# A nanobody interface with a Synechococcus DUF1830 protein

Target, a DUF1830 domain-containing protein from an unclassified Synechococcus: MECVYHNDTDRMVIVKCVGQDQFYREKVVLPTELFWFEAPENARLEIWRMSLQGQMLQVRADVKEYATQDEPAEETLGAC

Starting nanobody, numbered sequentially along its chain: QVQLVESGGGLVQAGDSLRLSCAASGRPISDYDMGWFRQALGKEREFVAVIFKSSGSTYYTDSVKGRFTISRDNAKNTVYLQMNSLKPEDTAVYYCARFQFTPTRSGGSSITRIYWGQGTQVTVSS

Every structure and effect described here comes from computation, not measurement.

## CDR3 along the target's helix and adjoining loop

The first mutation, R105->H in CDR3, was predicted to be neutral for binding. Arginine had formed a salt bridge with E65 in a target helix, whereas histidine reached that residue through a backbone hydrogen bond. The charge pair therefore seemed dispensable, and the starting design remained the reference.

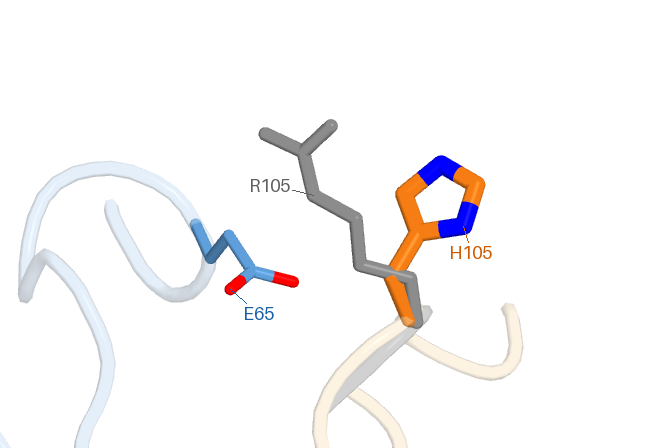
R105->H beside target E65, with the old side chain gray, the new one orange and target residues blue. The close-ups each come from a single predicted structure, whose polar contacts are dashed; the text goes by what most predictions agree on, which may be fewer bonds.

The S106->G, S110->G form was expected to grip the target less tightly. These CDR3 serines had hydrogen-bonded to the target, S106 to E65 and S110 to the backbone of V4 and Y66. The variant had no reliable pose. Lost hydroxyls and a floppier loop were both plausible causes.

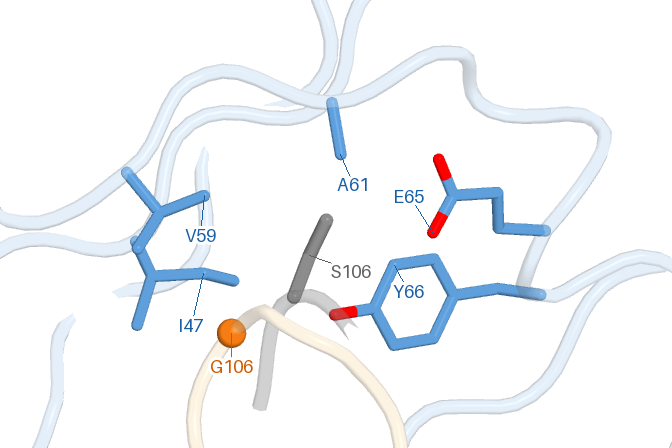
S106->G near target V59, A61, E65 and Y66.

What R113->F did to predicted binding was improve it. The CDR3 arginine had lain against target E71 and formed a salt bridge with it. Phenylalanine gave up the charge pair but covered Q69, E71 and P72, suggesting that this target loop rewarded a broad, flat surface. The variant became the reference.

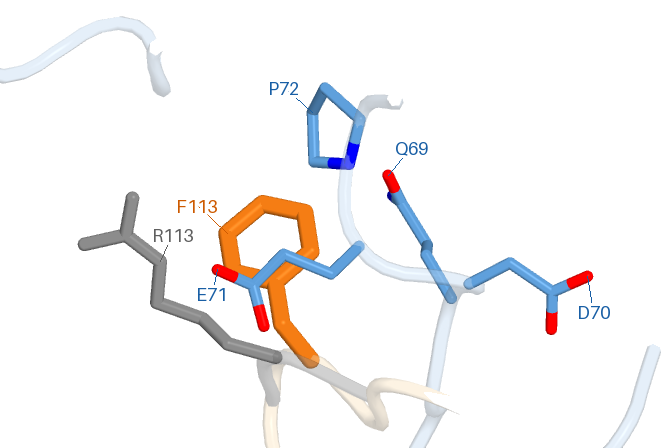
R113->F among target Q69, D70, E71 and P72.

## CDR2 and the central stretch of CDR3

For F52->D with S106->N, modelled binding was much lower. In CDR2, F52 had rested on target H6, while aspartate found no lasting partner. N106 kept a hydrogen bond to target E65 and touched V59 and A61, but lacked serine's backbone bond. Binder I114 also lost contact with target T68, and new contacts elsewhere evidently did not compensate.

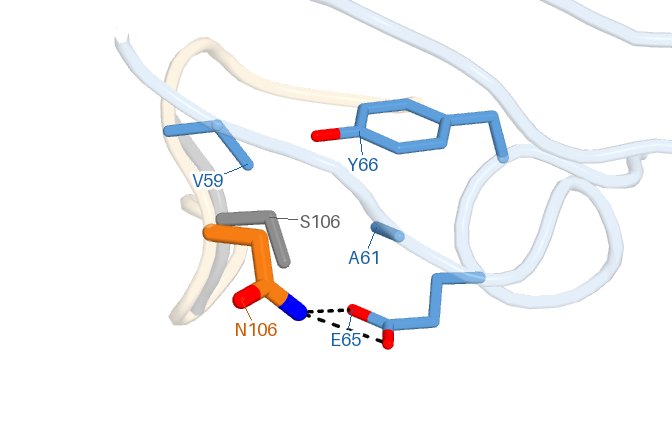
S106->N beside target V59, A61, E65 and Y66.

Our model estimated that G108->Y sharply diminished binding. This CDR3 glycine had only grazed target Y5, H6 and D8, and with tyrosine no dependable pose emerged. The loop may have needed either the empty space or a backbone shape that glycine adopts most easily.

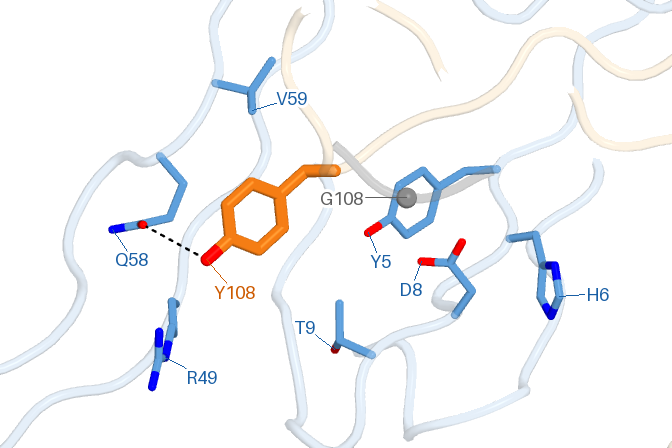
G108->Y near target Y5, H6 and D8.

The combined R98->N and S110->L change was predicted to hurt binding badly. In CDR3, N98 made no stable contact in place of arginine's salt bridge with target E71. L110 lay against target Y66 and Q69 but lost serine's hydrogen bonds to the target backbone. Binder F52 also left target H6, and F113 left Q69. Neither mutation could be blamed alone.

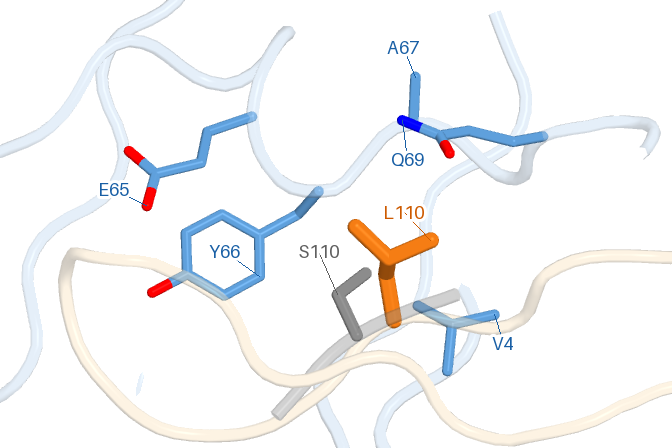
S110->L among target V4, Y66, A67 and Q69.

The R98->K, T104->L form was computed to hold the target far less tightly. Lysine preserved the charge that had paired with target E71, though with a different reach and shape. Leucine removed the hydroxyl of CDR3 T104, which had both hydrogen-bonded to target Y66 and nestled against it. With no trustworthy pose, their effects could not be separated.

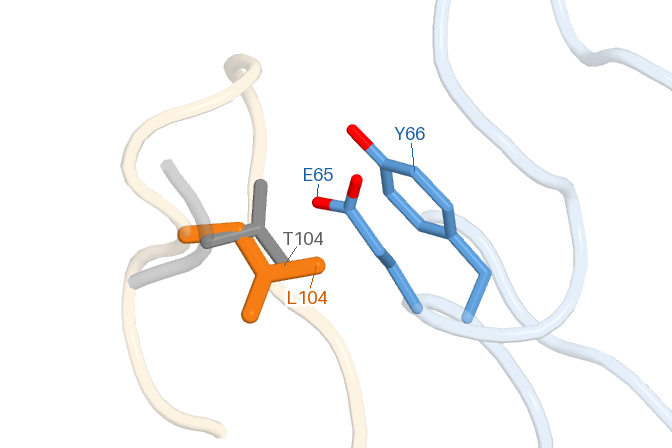
T104->L beside target E65 and Y66.

The predicted effect of S106->Y with I111->Y was to reduce binding greatly. In the reference, S106 bonded to target E65, and I111 sat against V4 on a target strand. Two large rings may have crowded these CDR3 sites, although the variant's placement was too uncertain to show it.

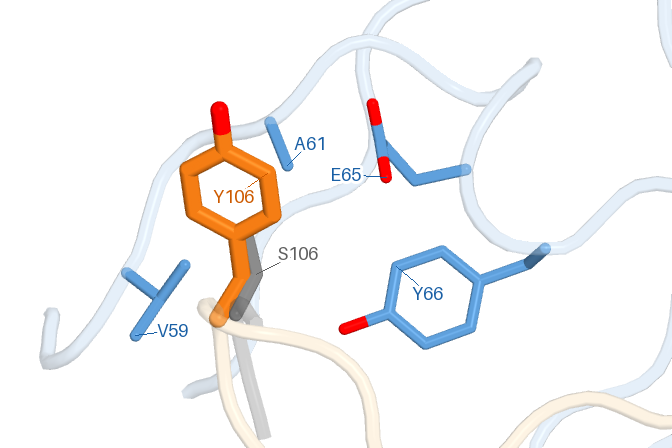
S106->Y near target V59, A61, E65 and Y66.

For F52->L with R105->G, expected binding was lower. Leucine failed to keep the aromatic ring's contact with target H6. Binder position 105 only brushed target E65 before and after, but neighboring S106 lost its backbone bond to E65, perhaps because glycine loosened the loop.

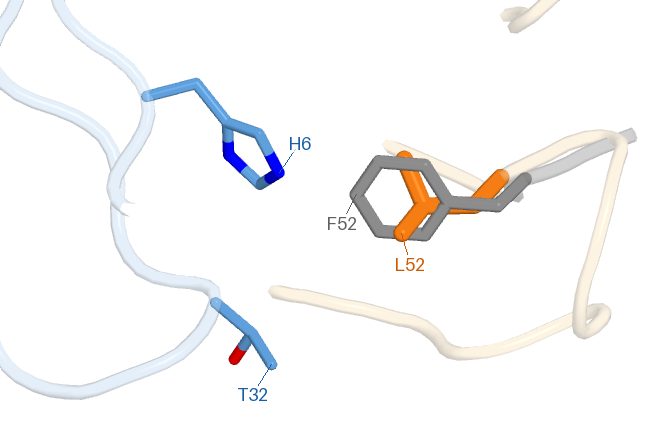
F52->L near target H6 and T32.

## Both flanks of the interface and the CDR3 glycine

The model indicated that F113->I greatly weakened binding. Isoleucine made backbone hydrogen bonds with target Q69 and E71 but did not reproduce the ring's packing across Q69, E71 and P72. Binder R98, S110 and T112 also lost polar contacts. Since phenylalanine had outperformed both arginine and isoleucine, its shape probably mattered beyond simple hydrophobicity.

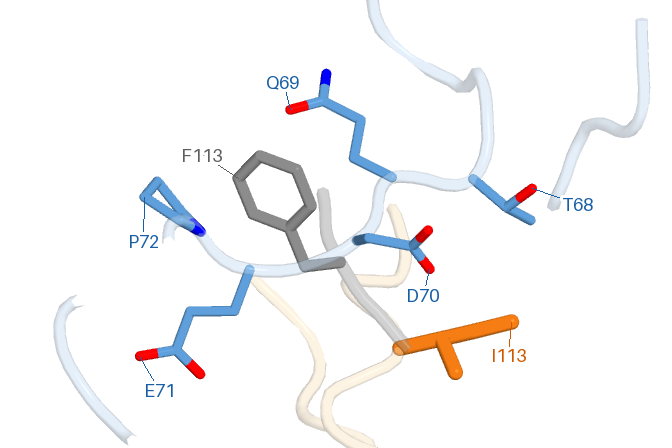
F113->I along the target loop from T68 to P72.

The G108->S change was predicted to hurt binding severely. Glycine's faint contacts with target Y5, H6 and D8 gave way to an unresolved pose. That even serine was so costly pointed to a backbone requirement or an extremely tight fit.

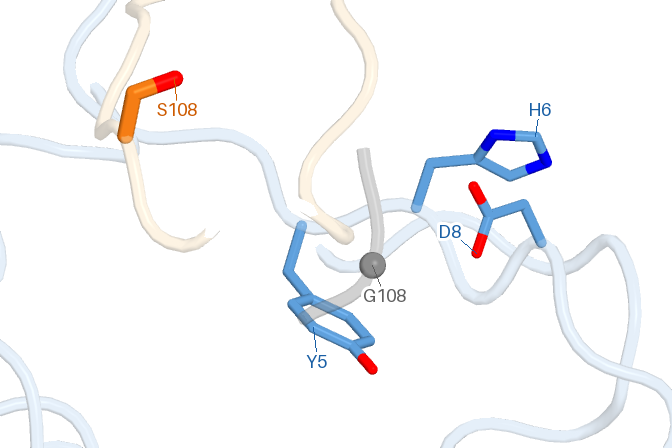
G108->S, laid onto the earlier design's pose, near target Y5, H6 and D8.

The F52->Y, Y115->R form was modelled to grip the target more tightly. Y52 traded packing on target H6 for a hydrogen bond to the backbone of T32, a natural use for its added hydroxyl. In CDR3, R115 had no persistent contact, whereas tyrosine had lain against target E71.

Elsewhere, framework R45 gained a salt bridge with target E2 and a backbone bond to W36, while binder R98, S110 and T112 lost polar contacts. The gain could not be assigned to either mutation, and both entered the reference.

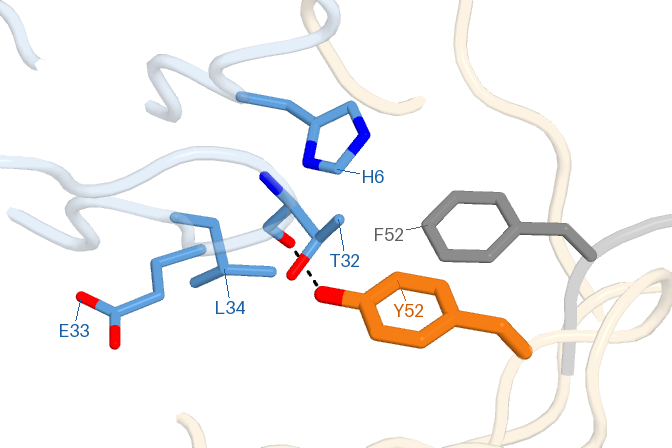
F52->Y among target H6, T32, E33 and L34.

What Q100->D with I114->R did to computed binding was reduce it. CDR3 position 100 had no regular target partner as either residue. R114 lay against target E71, which isoleucine had scarcely reached, but formed no salt bridge. Framework R45 lost its bond to target W36, and D62 its salt bridge with K27. Added negative charge may have suited this acidic target poorly.

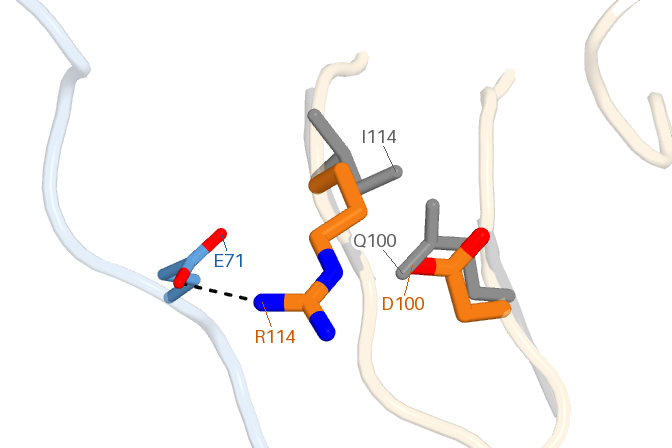
I114->R and Q100->D, with target E71.

For Y59->F with I114->R, predicted binding was higher. In CDR2, F59 preserved the packing on target E33 and L34 while giving up tyrosine's hydrogen bond to the L34 backbone. This time R114 formed a salt bridge with target E71. Its opposite outcomes in the two pairings showed that the accompanying mutation mattered, without establishing its own contribution. Both mutations joined the reference.

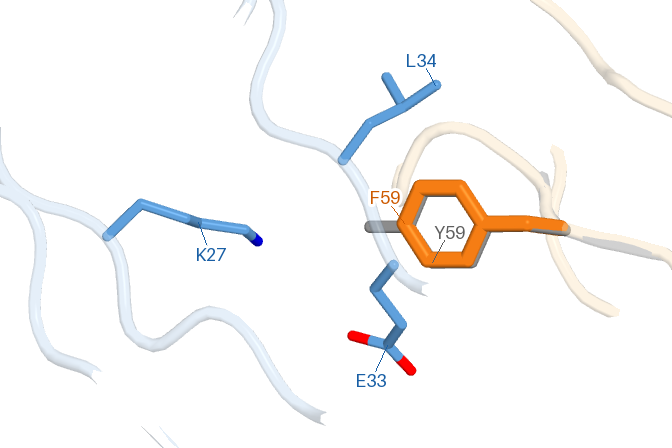
Y59->F near target K27, E33 and L34.

## Contacts around target H6, Y66 and E75

By the model's estimate, F101->Y with S110->D diminished binding steeply. In CDR3, F101 had rested on target H6 and L34, and S110 had bonded to the backbone of Y66 and A67. No credible pose remained. Aspartate cannot donate hydrogen bonds as serine does, and tyrosine may have buried an unpartnered hydroxyl, but neither explanation was tested alone.

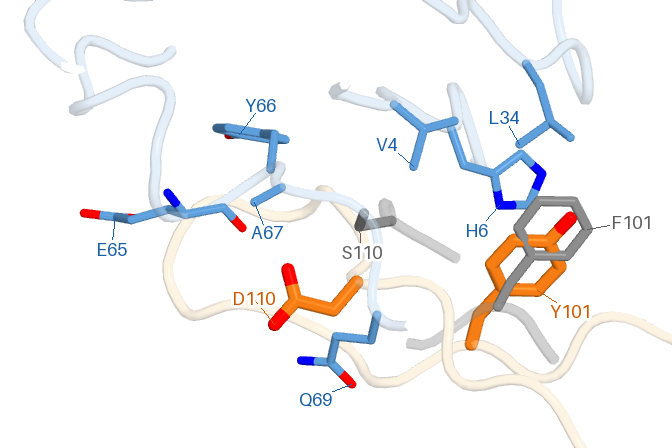
S110->D and F101->Y among target V4, H6, L34, Y66 and A67.

The paired R27->L and G108->R change was expected to hurt binding greatly. CDR1 R27 had only skimmed target E75, and G108 had lain lightly beside Y5, H6 and D8. The variant could not be placed with confidence. The earlier substitutions at 108 made loss of glycine the likelier cause.

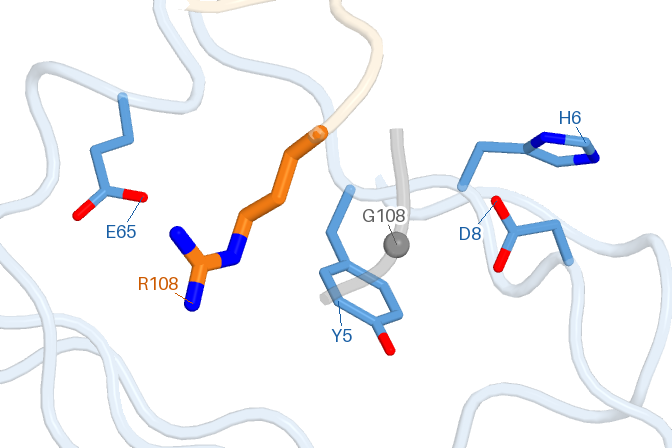
G108->R, laid onto the earlier design's pose, near target Y5, H6, D8 and E65.

## The interface as a whole

The best design carried F52->Y, Y59->F, R113->F, I114->R and Y115->R, and was predicted to bind far better than the starting nanobody, in a confidently modelled complex.

Final sequence: QVQLVESGGGLVQAGDSLRLSCAASGRPISDYDMGWFRQALGKEREFVAVIYKSSGSTFYTDSVKGRFTISRDNAKNTVYLQMNSLKPEDTAVYYCARFQFTPTRSGGSSITFRRWGQGTQVTVSS

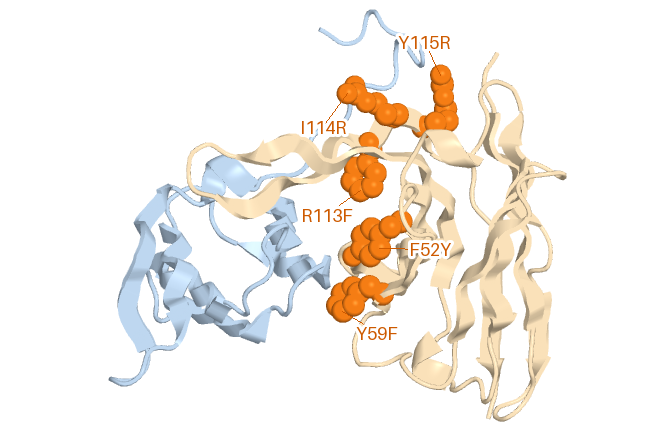
The whole final complex, with the target pale blue, the binder pale orange and side chains that differ from the start as orange spheres.

The predictions favored small polar residues in the middle of CDR3: T104, S106 and S110 bonding to the target's E65 to A67 stretch, and S109 to H6 and D8. Glycine at binder position 108 appeared essential despite its slight contact.

Nonpolar surfaces on the target's strands were matched by hydrophobic side chains, with binder F37 and F47 on W36, F47, F59 and F101 on L34, and I111 on V4. Phenylalanine at 113, the only isolated gain, finally packed on target W36, T68 and D70. The favored design also had Y52 bonding to the target's T32 backbone and positive charges facing its acidic tail, with R114 paired to E71, and R98 and R115 to E75.

The predictions most clearly argued against any side chain at 108 and against isoleucine at 113. Replacing S106, S110 or R98, or removing the ring at 52, was also unfavorable, although those changes were tested only alongside other mutations.